Student: The target is a bacterial type II toxin-antitoxin system HicA family toxin: MKSYTPKEIVEILIAHGFEPARIKGSHHVYVNRATGKRTVVPMHNKDLKKGTLHGILKQAGIDLKD

The starting nanobody is: EVQLVESGGGLVQAGGSLRLSCAASGFTDSRDPMGWYRQAPGKQRVVVASIHSNGGTYYPDSVKGRFTISRDNAKNTVYLQMNSLKPEDTAVYYCAKFTFREDIAIIHWGQGTQVTVSS

Tutor: All the structures and effects we discuss are computed predictions, plausible but unconfirmed by measurement.

Student: In the binder's CDR3, I107 rests against target P20. How does I107L affect the favourability of binding?

Tutor: It is predicted to be essentially unaffected. Leucine touches target E19 instead, apparently an even trade. The starting design remains our template, the best so far, on which each mutant is built.

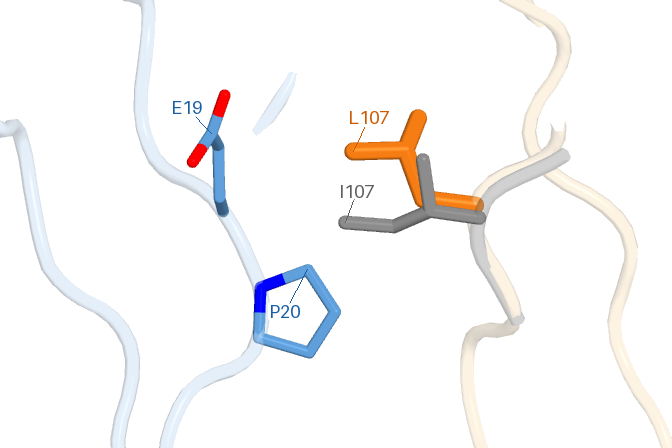
I107L beside target E19 and P20, with the old side chain gray, the new one orange and target residues blue. The close-ups each come from a single predicted structure, whose polar contacts are dashed; the text goes by what most predictions agree on, which may be fewer bonds.

Student: F100 in CDR3 touches target K7, V10, E11 and I14. Does F100W leave binding better or worse?

Tutor: Better, by prediction. Tryptophan keeps K7 and V10, exchanges I14 for target M43, and hydrogen-bonds to E11. Binder E102 gains a backbone hydrogen bond with K7, while binder I104 loses target H28. The larger ring and its NH donor probably suit this partly polar patch. W100 joins the template.

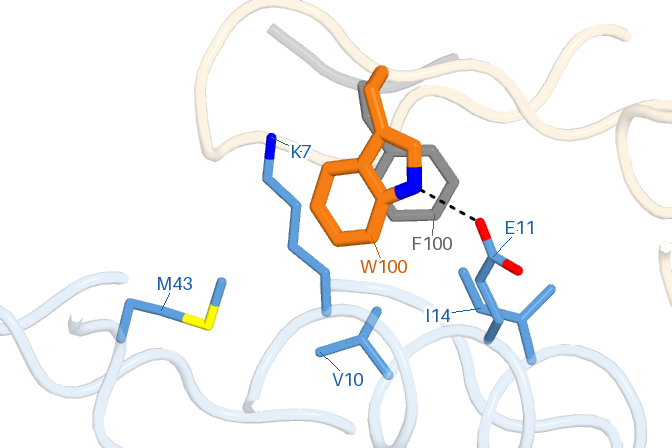
F100W with target K7, V10, E11, I14 and M43.

Student: D103 in CDR3 forms a salt bridge with target K7 and touches M43. Does D103S improve complementarity?

Tutor: No, modelled binding is about unchanged. Serine keeps M43 and makes a backbone hydrogen bond with target H28, perhaps offsetting the lost salt bridge. D103 stays.

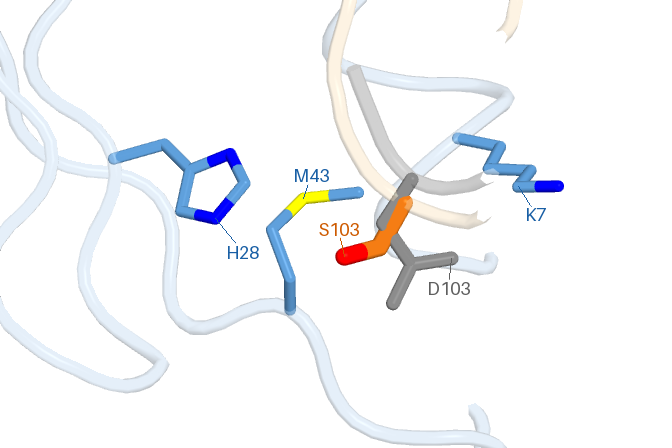
D103S with target K7, H28 and M43.

Student: A105 in CDR3 only grazes target V10, I14, P20 and Y30. With A105Y, is the complex more or less stable?

Tutor: Less stable, as computed, so alanine stays. Tyrosine contacts target V10, E11 and I14 and hydrogen-bonds to E11, but binder W100 and E102 lose their hydrogen bonds to E11 and K7. The bulky ring probably disturbs its neighbours.

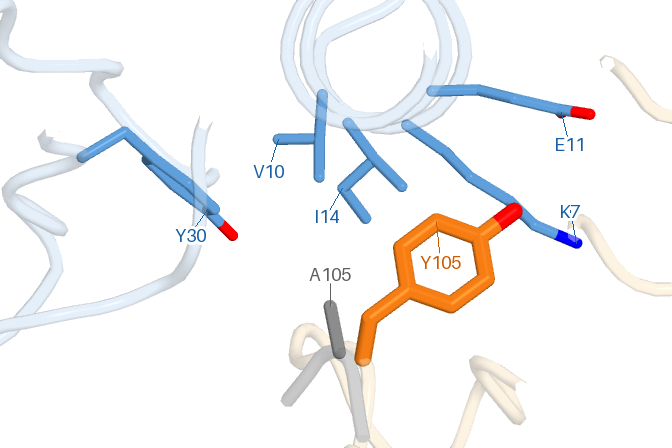
A105Y with target K7, V10, E11, I14 and Y30.

Student: Suppose D103N removes the charge from the aspartate touching target K7 and M43. Gain, loss or no real change?

Tutor: No real change is predicted, and the template stands. Like serine, asparagine keeps M43 and swaps the salt bridge for a backbone hydrogen bond with target H28. The charge seems dispensable.

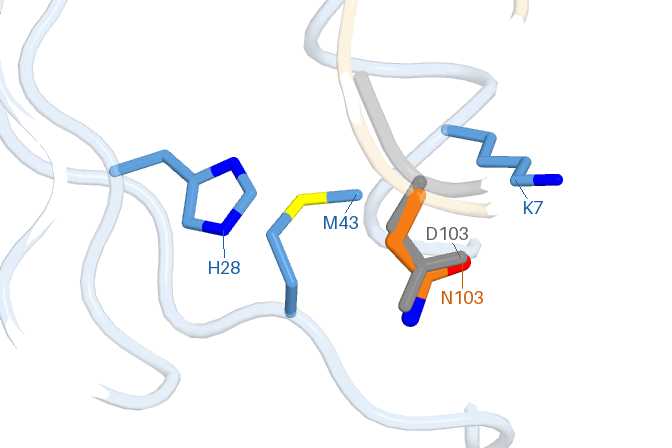
D103N with target K7, H28 and M43.

Student: S50 in CDR2 touches target A15 and hydrogen-bonds to its backbone. What does S50D do to the favourability of binding?

Tutor: It falls sharply in the prediction, so serine stays. The mutant has no reliable bound arrangement from which to read contacts. Aspartate plausibly fails because it cannot donate serine's hydrogen bond and puts a charge against the target's helix.

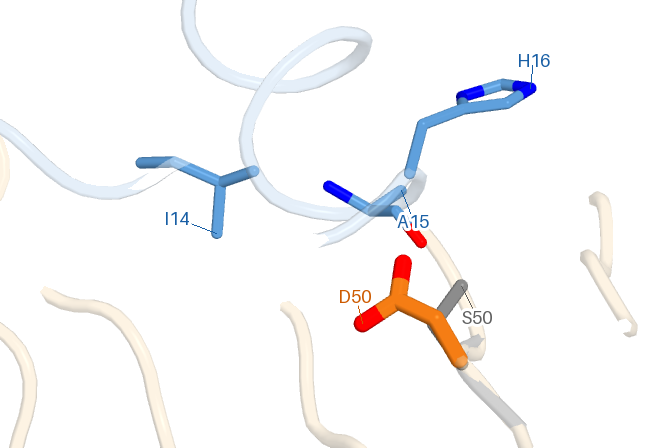
S50D laid onto the template's pose, with target I14, A15 and H16.

Student: Binder W100 lies against target K7, V10 and M43 and hydrogen-bonds to E11. Is W100E better or worse than the template?

Tutor: Far worse in predicted binding, with no dependable placement on the target. Glutamate gives up the broad aromatic surface and may repel E11, despite the positive K7 nearby. Tryptophan stays.

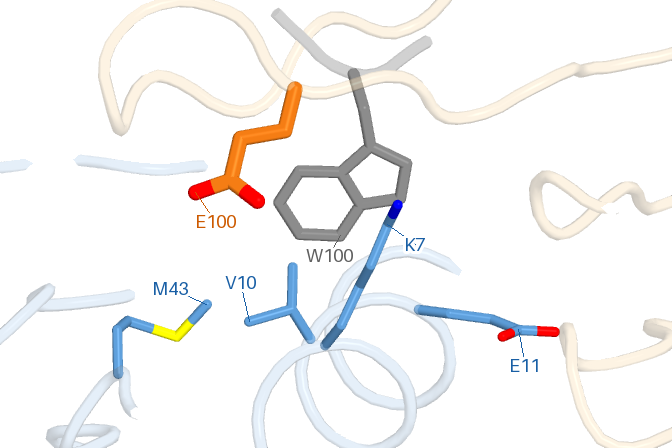
W100E with target K7, V10, E11 and M43.

Student: H52 in CDR2 now touches only target E11. Does H52L improve the fit?

Tutor: Yes, predicted binding improves, and L52 enters the template. Leucine meets target E11, I12 and A15, suggesting that a branched nonpolar side chain suits this helix surface. Binder S53 gains a backbone hydrogen bond with E11, while W100 loses its bond to that residue.

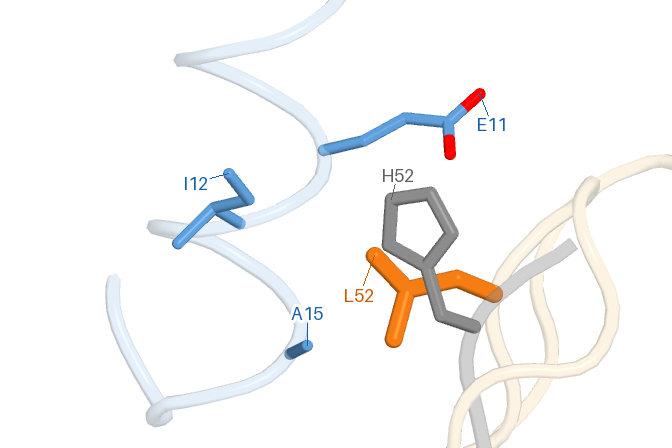
H52L with target E11, I12 and A15.

Student: In this template, binder I107 contacts target E19 and P20. Would I107W make the complex more or less stable?

Tutor: Less stable, as modelled, so isoleucine stays. Tryptophan keeps both contacts and adds target F18, so the contacts don't explain the loss. Its bulk may be awkward here.

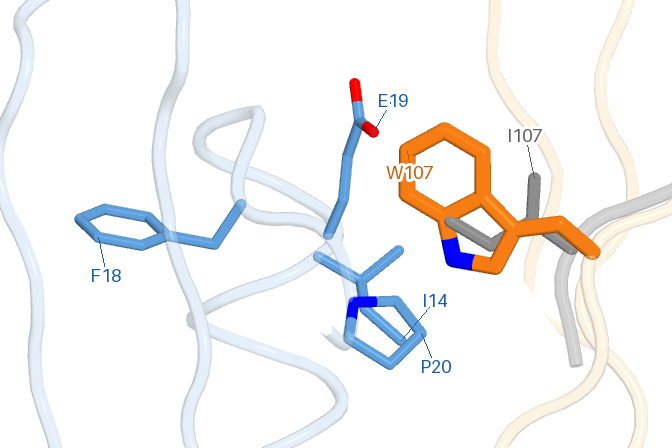
I107W with target I14, F18, E19 and P20.

Student: Say I107L goes into this newer template, at that same spot against target E19 and P20. Gain, loss or neither?

Tutor: No real change in expected binding. Leucine keeps E19 and trades P20 for target I14. The two similarly sized side chains seem interchangeable, and I107 stays.

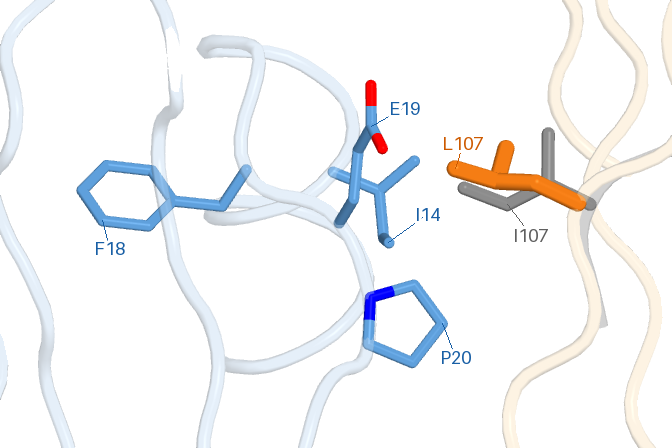
I107L with target I14, F18, E19 and P20.

Student: Binder D103 now has a backbone hydrogen bond with target H28, besides its K7 salt bridge and M43 contact. How does D103L affect the favourability of binding?

Tutor: It is computed to stay about level. Leucine retains only M43, suggesting that those polar interactions bring little net benefit, perhaps because water competes for them. The template keeps aspartate.

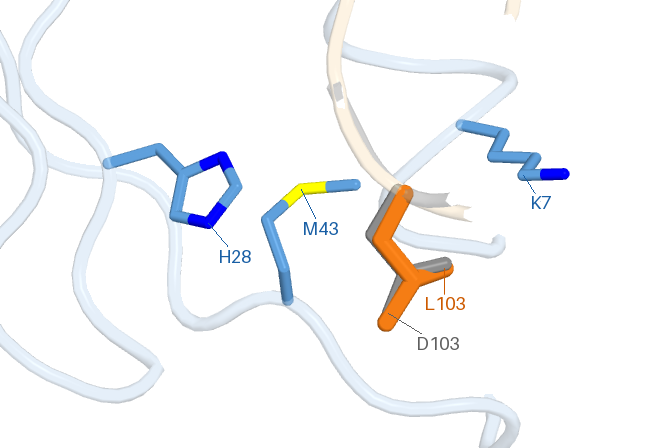
D103L with target K7, H28 and M43.

Student: Binder L52 sits against target E11, I12 and A15. Tell me whether L52E binds better or worse.

Tutor: Worse, by prediction, so leucine stays. Glutamate touches only A15. Binder Y37, in the framework, loses its hydrogen bond to target I14's backbone, and binder S53 its backbone bond with E11, although W100 regains its E11 bond. A negative charge so near E11 is probably unwelcome.

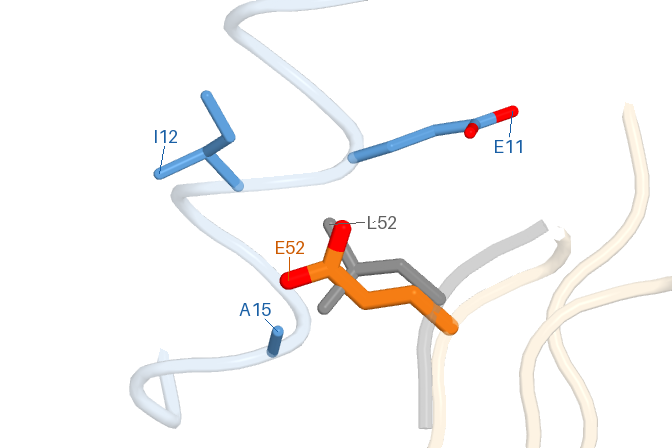
L52E with target E11, I12 and A15.

Student: Does L52Y improve on leucine's fit against target E11, I12 and A15?

Tutor: No, modelled binding worsens, and the template stands. Tyrosine keeps A15 and hydrogen-bonds to target H16, but loses E11 and I12. The new bond apparently cannot replace leucine's close packing.

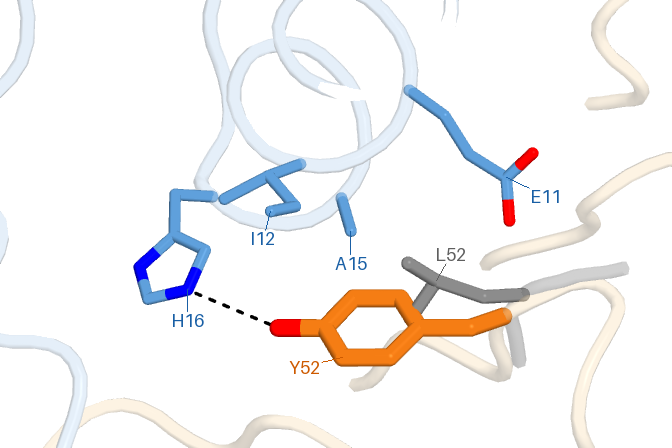
L52Y with target E11, I12, A15 and H16.

Student: Binder A105 lightly brushes target V10, I14, P20 and Y30. Would the complex be more or less stable with A105V?

Tutor: About equally stable, as predicted. Valine settles against V10, P20 and Y30, while binder L52 loses target I12. There seems to be room for a little more bulk without a net benefit, so alanine stays.

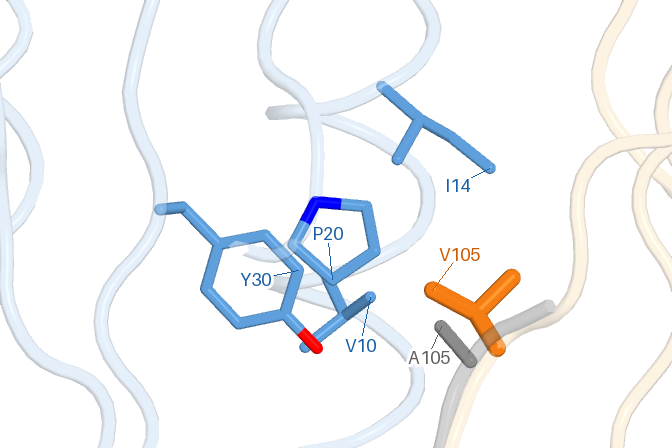
A105V with target V10, I14, P20 and Y30.

Student: Suppose L52D replaces the leucine facing target E11, I12 and A15. Gain, loss or no real change?

Tutor: A predicted loss, so leucine remains. Aspartate makes no lasting target contact. As with glutamate, binder S53 loses its backbone bond with E11 while W100 regains its hydrogen bond there. Lost packing and repulsion from E11 are likely causes.

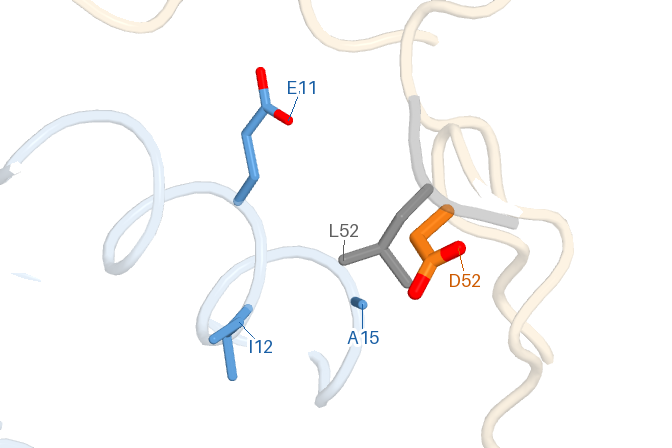
L52D with target E11, I12 and A15.

Student: F98 in CDR3 leans on target I14. How does the mutation F98L affect the favourability of binding?

Tutor: It goes up in the prediction, and L98 joins the template. Leucine touches target E11 as well as I14, and binder V47 gains target H16. Binder L52 loses I12, and D103 its K7 salt bridge. The smaller side chain may let the target's helix seat more comfortably.

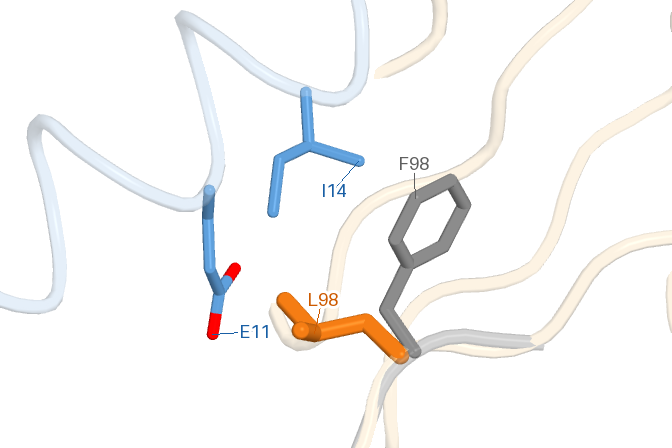
F98L with target E11 and I14.

Student: Which design comes out best overall?

Tutor: The one carrying H52L+F98L+W100's parent mutation, F100W, which is predicted to bind far better than the start: EVQLVESGGGLVQAGGSLRLSCAASGFTDSRDPMGWYRQAPGKQRVVVASILSNGGTYYPDSVKGRFTISRDNAKNTVYLQMNSLKPEDTAVYYCAKLTWREDIAIIHWGQGTQVTVSS

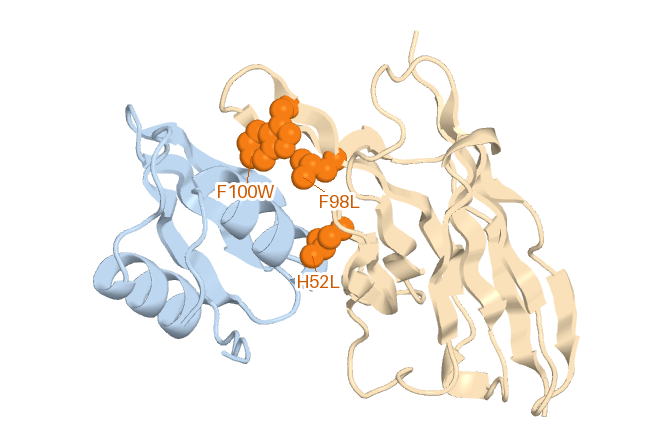
The whole final complex, target pale blue and binder pale orange, with the side chains from H52L+F98L+F100W as orange spheres.

Student: What does this target want from a binder?

Tutor: The predictions favor close packing along the target's helix from K7 to H16. That means tryptophan at binder position 100 against target K7, V10 and the loop residue M43, leucine at 98 against E11 and I14, and leucine at 52 against E11 and A15. Hydrogen bonds accompany this packing, from the binder's small S50 to the backbone of A15, from Y37 to the backbone of I14, and from S53 to E11.

Other binder positions are more forgiving. Aspartate, serine, asparagine and leucine all serve at 103, alanine or valine at 105, and isoleucine or leucine at 107. The predictions disfavor the acidic replacements at 52 and especially at 50 and 100, along with tyrosine at 52 or 105 and tryptophan at 107, even where a larger ring reaches more of the target.